Residue replacements in a minibinder against a BrnT family toxin

The target was a BrnT family toxin from Actinomycetes.

Target sequence: MKERYRFDEASYDAIAGAGLHWTDVQDVLHGKPKVREHIGAVLRIAAQDRRHRWIAVSLIEEDVDNEFLVVSARLLDAAEIAGIERAFREGTKS

Starting binder sequence: MESEEDREAREKIKAAMEELKKKIESGESPREYRRAFVVLLFQTQYYGMLKEFYEFVKYLEKVAKDKKTKKYLRKHRKTLKKLVER

Predicted starting complex, target first:
Amino acid sequence: MKERYRFDEASYDAIAGAGLHWTDVQDVLHGKPKVREHIGAVLRIAAQDRRHRWIAVSLIEEDVDNEFLVVSARLLDAAEIAGIERAFREGTKS
Amino acid sequence: MESEEDREAREKIKAAMEELKKKIESGESPREYRRAFVVLLFQTQYYGMLKEFYEFVKYLEKVAKDKKTKKYLRKHRKTLKKLVER
């Protein structure tokens, strides 16, 4: 199943307003490993860009299956990163 | 102790919730207000206001007249309930 990510003018504006570039967001959307969370019709993806910065991207599911509109993006703070890293560590703990 | 910046942010979030309510009352469809909704979802989560946002969404679902808005809010209310109870 292939997810498609759509950017509109508001998407680019929101990304730029967060001090990011749309290519940083593309890195996150296609990056691994990533954390995914569905909140109703909202999808949140957090992953590292090519510069190894943790970025969270929020998306809205469109009417067409597997199409998502990018709403916003931001850098994660240290506490958020620590929480993600702890979750990965606990997931591999025997 | 809560900083002045945190207090100011929470006041802005409450104002944004009221603005979302006005958008819905003015007849905006989910396609028109969903960006504002998503921003609020993550802001309330970040500032520890997710329970307040959940109660707000519950209220809007109850009073909304538009079928599309009721459906949109119901979906998010169910998800928000799980998040708040976690």

All structures and binding effects described here were predicted, and experiments might show otherwise.

Design 1 replaced R with K at position 35, in the binder's second helix. R35 had formed a salt bridge with target D8, hydrogen-bonded to S11 and lain against A10, L69 and V71. The prediction was impaired binding. No reliable complex emerged, but the result suggested that charge alone could not substitute for arginine's reach and broad guanidinium group.

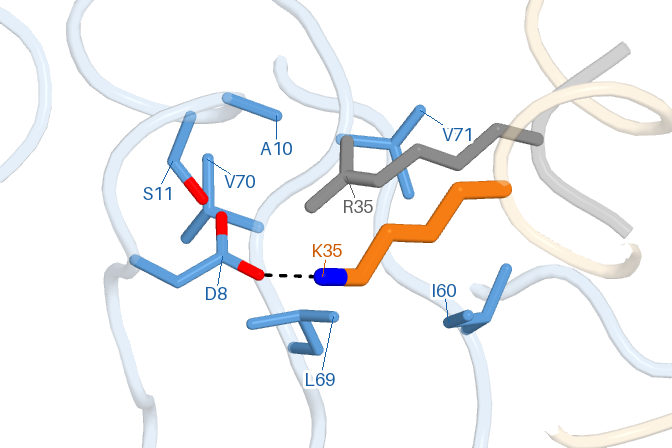
R (gray) to K (orange) at binder position 35, with target residues in blue, including D8, S11 and V71. Throughout, dashed lines are the polar contacts of just the one model drawn; the text follows the consensus of the predictions, so the two can differ.

Design 2 changed L to I at position 83, in the fourth helix, where leucine had rested on target I39. The binder was expected to bind less tightly than the parent sequence. Its placement was uncertain, although branching nearer the backbone may have suited the helix or this contact poorly.

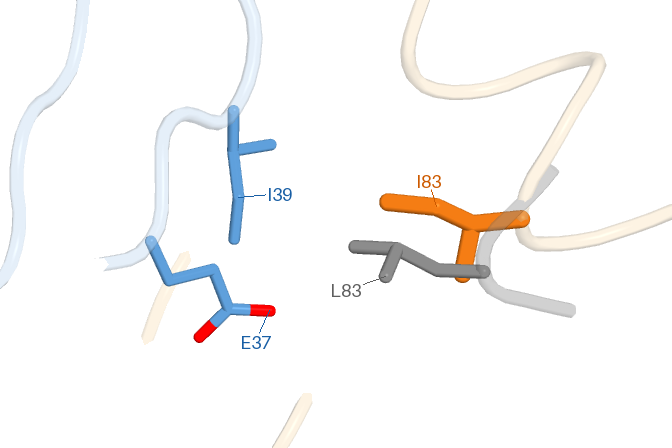
L to I at position 83, with target E37 and I39.

Design 3 combined R to Y at position 35 with H to M at position 76. R35 had paired with target D8, while H76 had only grazed target I39, A41 and V42. The variant was predicted to be affinity-lowering. It gave no dependable structure, and loss of the salt bridge, though a plausible cause, could not be separated from the other replacement.

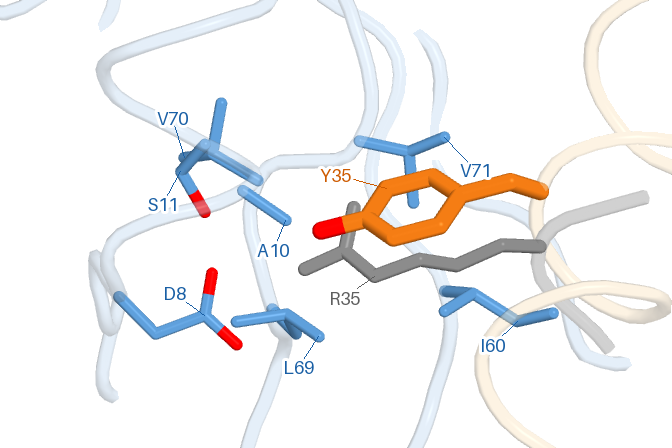
R to Y at position 35, with target D8, S11, L69 and V71.

Design 4 changed V to A at position 38, in the second helix, where valine had contacted target V42, I60 and V71. The modelled binder appeared to bind about as tightly, and the parent sequence was retained. A38 kept only the V42 contact. Elsewhere, binder H76 gained a hydrogen bond to the backbone of target A41 and binder R35 lost its bond to target S11, so gains and losses may have balanced.

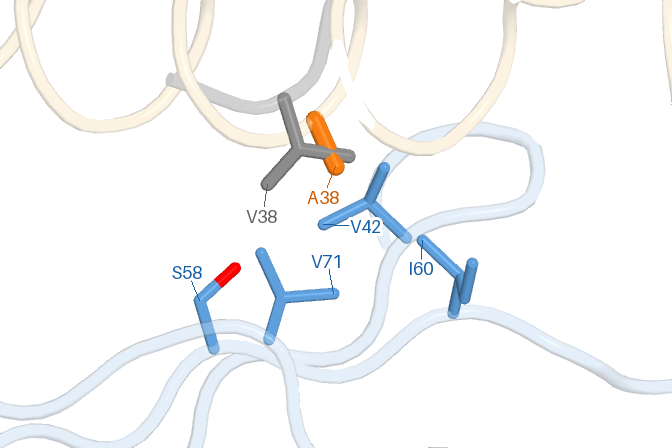
V to A at position 38, with target V42, I60 and V71.

Design 5 changed R to N at position 34. R34 had lain against target I60 and formed a salt bridge with E62, close to the like charge of target R6. The replacement left a weaker predicted binder. No trustworthy arrangement was obtained, but short, neutral asparagine probably sacrificed more in packing and attraction than it relieved in repulsion.

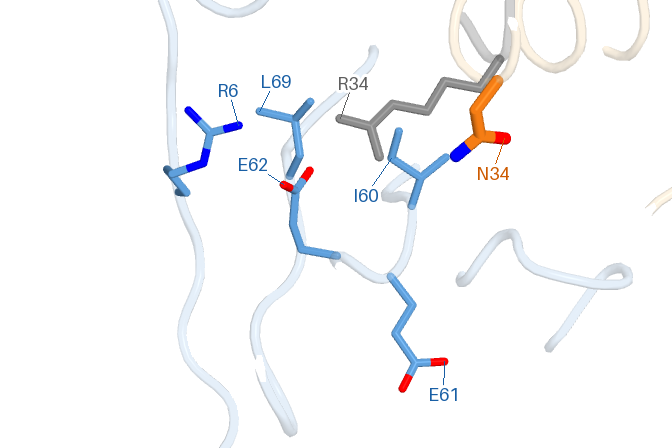
R to N at position 34, with target R6, I60 and E62.

Design 6 changed Q to K at position 45, in the second helix, where glutamine had hydrogen-bonded to target R44. Computed binding improved, and this design became the parent sequence. K45 instead formed a salt bridge with target E37, suggesting that a charge pair was worth more here than the neutral hydrogen bond.

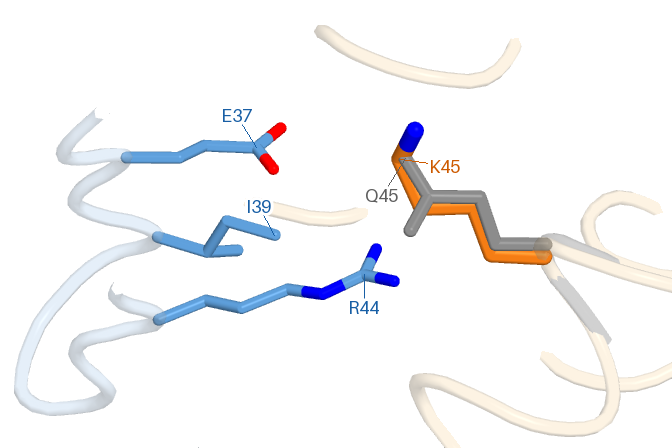
Q to K at position 45, with target E37, I39 and R44.

Design 7 combined V to A at position 38 with T to A at position 79. V38 had contacted target V42, I60 and V71, and T79 had touched target I39. The binder was expected to bind much more tightly, and both replacements were carried forward. A38 met target V42 and V71, and A79 remained against I39. Binder K75 gained a salt bridge with target E61 and, along with binder H76, settled against target G40, while binder R31 lost a salt bridge with target E62. Smaller side chains may have let both helices seat better. The replacement at 38 had been neutral in design 4, but that at 79 was not tested alone, so the gain was attributed to the pair.

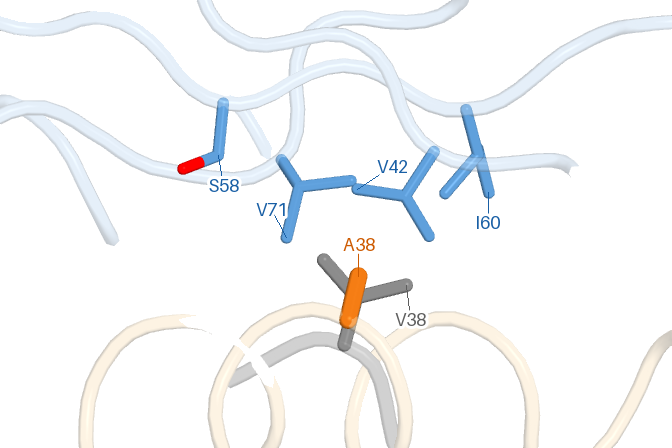
V to A at position 38, with target V42, S58, I60 and V71.

Design 8 introduced R to K at position 35, V to D at position 39 and Q to D at position 43. R35 had engaged target D8, A10, L69, V71 and the backbone of V70. V39 had brushed target V71, and Q43 had lacked a lasting partner. The variant was classed as lowering predicted affinity. The binder shifted, leaving K35 against target S72 and neither aspartate engaged, while binder R34 moved from target I60 and E62 to D8, S11 and L69. Loss of R35 was a likely contributor, given design 1.

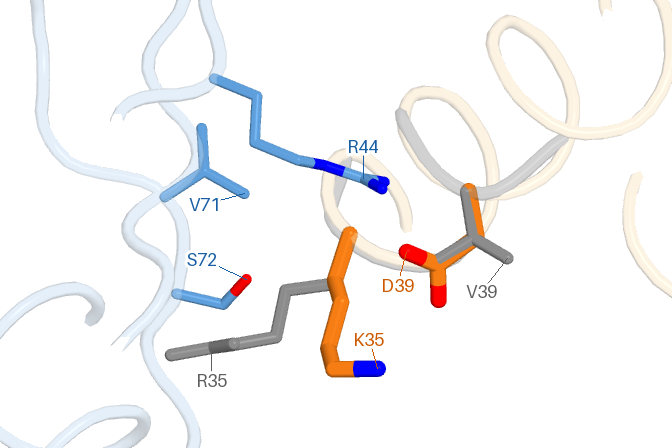
R to K at position 35 and V to D at position 39, with the old binder overlaid on the new placement beside target R44, V71 and S72.

Design 9 combined Y to R at position 46 with H to L at position 76. Y46 had contacted target R74, D77 and E80, hydrogen-bonding to D77. H76 had nestled against target G40, A41 and V42, hydrogen-bonding to the A41 backbone. In the prediction, the binder appeared to bind far less tightly. R46 formed a salt bridge with target D77 but lay against the positive R74, and L76 merely skimmed target I39. Either repulsion or the lost histidine contacts could have been responsible.

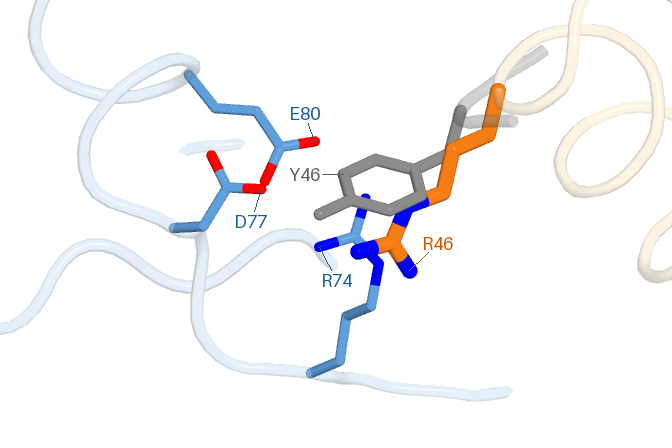
Y to R at position 46, with target R74, D77 and E80.

Design 10 paired Y to R at position 46, again opposite target R74, D77 and E80, with Y to L at position 72, where the ring had rested on target A41. This left a roughly equivalent predicted binder, which was not adopted. R46 behaved as before, L72 scarcely reached target A41, and binder H76 lost its hydrogen bond and its contact with target V42. Arginine thus seemed tolerable at 46, casting suspicion on L76 in design 9.

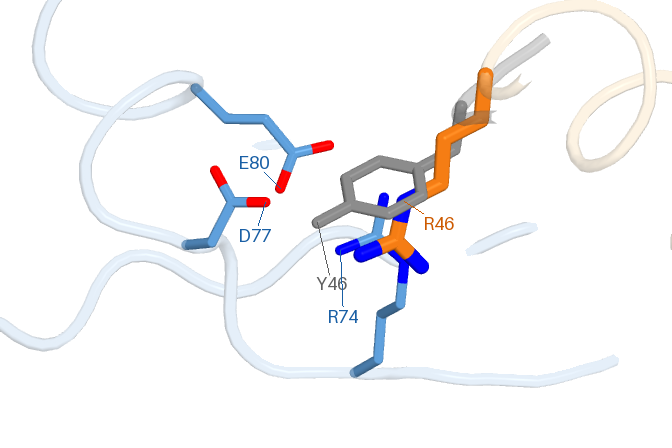
Y to R at position 46, beside target R74, D77 and E80.

Design 11 changed I to V at position 24, in the first helix, and E to A at position 28, in a loop. Neither residue had been in persistent contact with the target. The prediction was improved binding, and the design became the parent sequence. The new residues also stayed clear of the target, so contacts did not explain the gain.

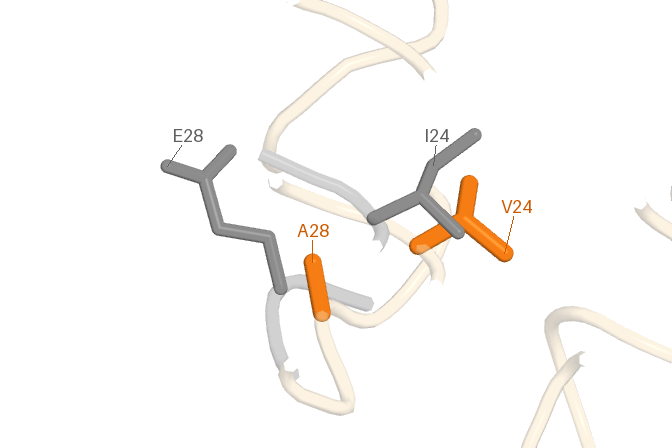
I to V at position 24 and E to A at position 28, with no target residue near enough to draw.

Design 12 changed Y to M at position 46, where tyrosine had hydrogen-bonded to target D77 and leaned on E80. The binder was expected to bind less tightly. M46 made only glancing contact with target R74 and E80, suggesting that this charged patch called for a polar tip able to engage D77.

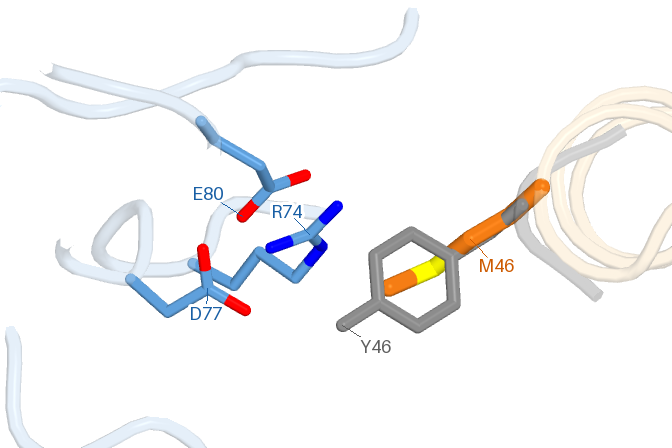
Y to M at position 46, with target R74, D77 and E80.

Design 13 combined V to D at position 39, Q to D at position 43 and Y to R at position 46. V39 had grazed target V71, Q43 had been unengaged, and Y46 had contacted target D77 and E80. The variant was predicted to be affinity-enhancing and became the parent sequence. D39 hydrogen-bonded to target S72, D43 remained free, and R46 formed salt bridges with target D77 and E80 while lying against R74. Attraction to the acidic pair may have outweighed the neighboring positive charge, although no replacement's share was isolated.

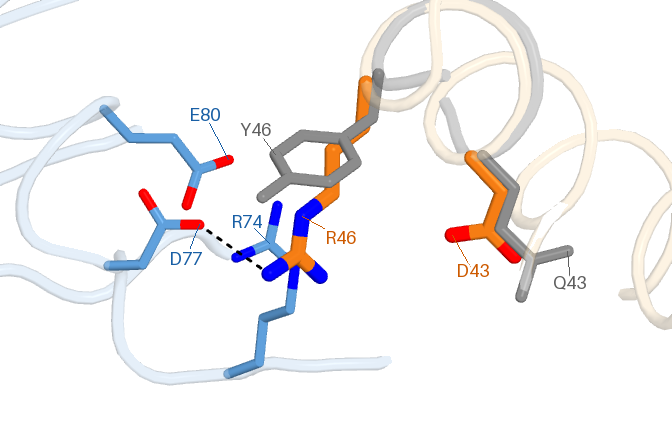
Y to R at position 46 and Q to D at position 43, with target R74, D77 and E80.

Design 14 changed R to K at position 10, away from the interface, and Y to L at position 72, which had contacted target A41. The modelled binder appeared to bind less tightly. K10 found no partner, L72 hardly met target A41, and binder H76 lost its hydrogen bond to that residue. New contacts, including a salt bridge from binder K68 to target D63, apparently did not compensate.

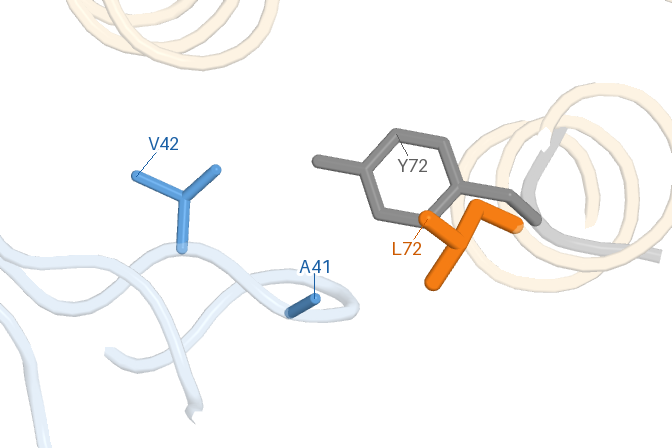
Y to L at position 72, with target A41 and V42.

Design 15 introduced F to L at position 37, Y to L at position 72 and H to L at position 76. F37 had made no regular contact, Y72 had touched target A41, and H76 had engaged target G40, A41 and V42. The replacements left an about equally good predicted binder, and the parent sequence was kept. L37 stayed unengaged, L72 brushed target I60, and L76 settled on target I39. Binder R34 exchanged target E61 and E62 for D8, L69 and V71, moving away from R6. This rearrangement may have offset the lost histidine contacts.

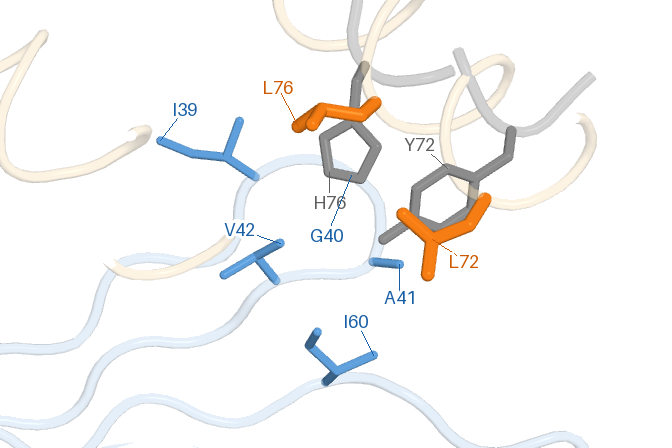
H to L at position 76 and Y to L at position 72, with target I39, A41 and I60.

Design 16 changed only Y to L at position 72, removing the ring that had lain on target A41. Computed binding was impaired. L72 held no lasting contact, and binder H76 lost its hold on target V42 and the A41 backbone. Tyrosine probably both contacted the target and steadied the histidine a helical turn away, although its loss had been tolerated in designs 10 and 15.

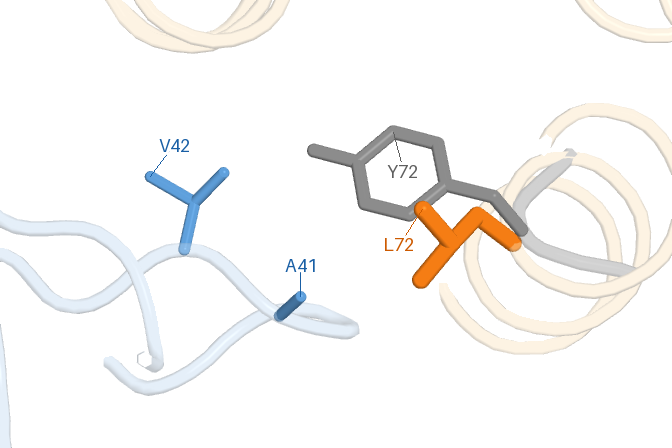
Y to L at position 72, beside target A41 and V42.

Design 17 changed only H to L at position 76, where histidine had fitted against target G40, A41 and V42 and bonded to the A41 backbone. The binder was expected to bind far less tightly. L76 was disengaged, and binder R34 lost its hydrogen bond to the backbone of target E61. The exposed target loop seemed to favor a polar ring, with leucine tolerated only when, as in design 15, it found other packing amid further changes.

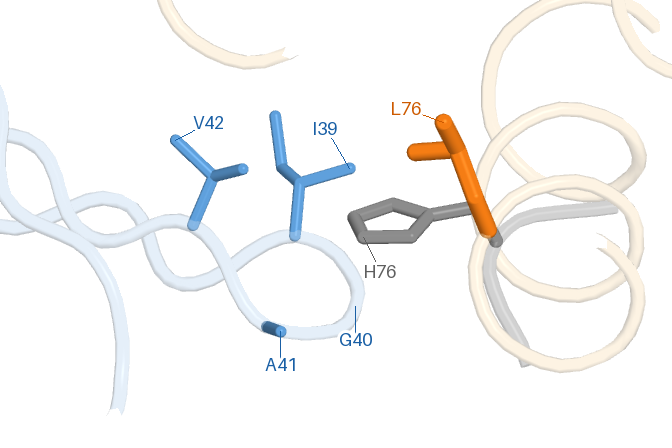
H to L at position 76, with target I39, G40, A41 and V42.

Design 18 changed M to H at position 1 and S to T at position 3, neither of which had engaged the target. The variant was predicted to be roughly affinity-preserving and was not adopted. Both new residues likewise lay outside the interface. Binder R34 again lost its bond to target E61, which suggested that this bond mattered little.

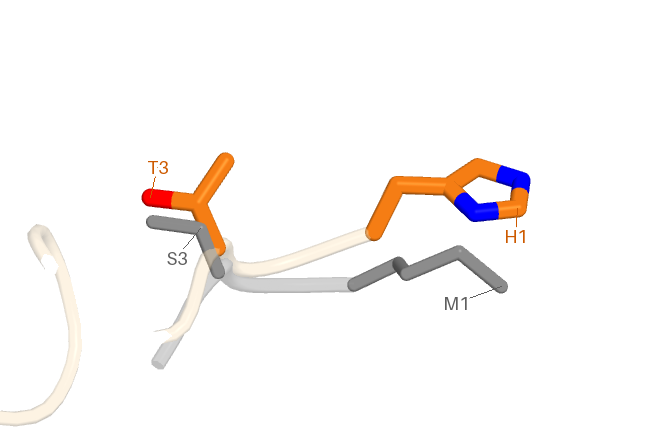
M to H at position 1 and S to T at position 3, with no target residue near enough to draw.

Design 19 combined R to Y at position 46, Y to L at position 72 and K to Y at position 75. R46 had paired with target D77 and E80, Y72 had touched target A41, and K75 had contacted target G40 and paired with E61. The replacements left a much weaker predicted binder. Y46 hydrogen-bonded to target D77 and touched E80, L72 only grazed target A41, and Y75 lay on target G40 and A41. Losing salt bridges from both helices probably added to the cost of L72, but the contributions were not separated.

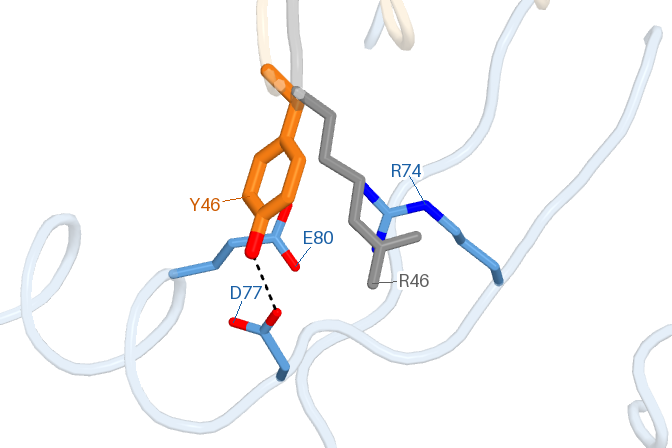
R to Y at position 46, with target R74, D77 and E80.

Design 13 was the best overall, with a confidently modelled interface and far better predicted binding than the starting binder. Its new residues were V24, A28, A38, D39, D43, K45, R46 and A79.

Final binder sequence: MESEEDREAREKIKAAMEELKKKVESGASPREYRRAFADLLFDTKRYGMLKEFYEFVKYLEKVAKDKKTKKYLRKHRKALKKLVER

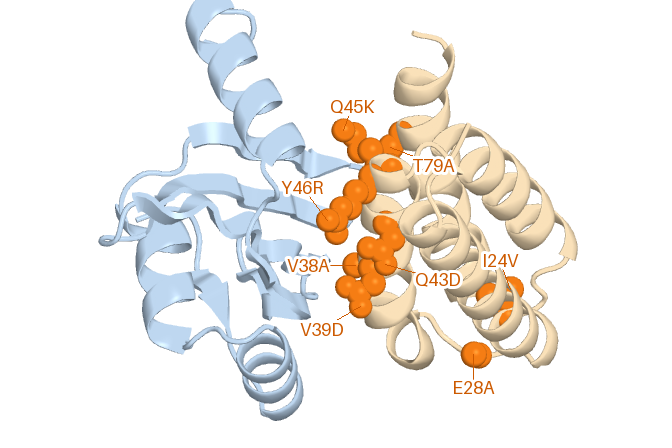
The final complex, with the target pale blue, the binder pale orange and side chains that differ from the start as orange spheres.

The predictions favored a binder with a nonpolar center and a charge-matched rim. At the center, binder A38, L41, F42, A79 and L83 covered the target strands around I39, V42 and V71, with alanine favored jointly at 38 and 79, and leucine over isoleucine at 83. At the rim, long basic side chains met target acids: R34 with E62, R35 with D8, K45 with E37, R46 with D77 and E80, and K75 with E61. R46 was favored in company with binder D39 and D43. The target loop at G40 and A41 was best served by binder Y72 and the hydrogen-bonding ring of H76. The predictions argued against giving up arginine at 34 or 35, placing methionine at 46, or introducing leucine alone at 72 or 76.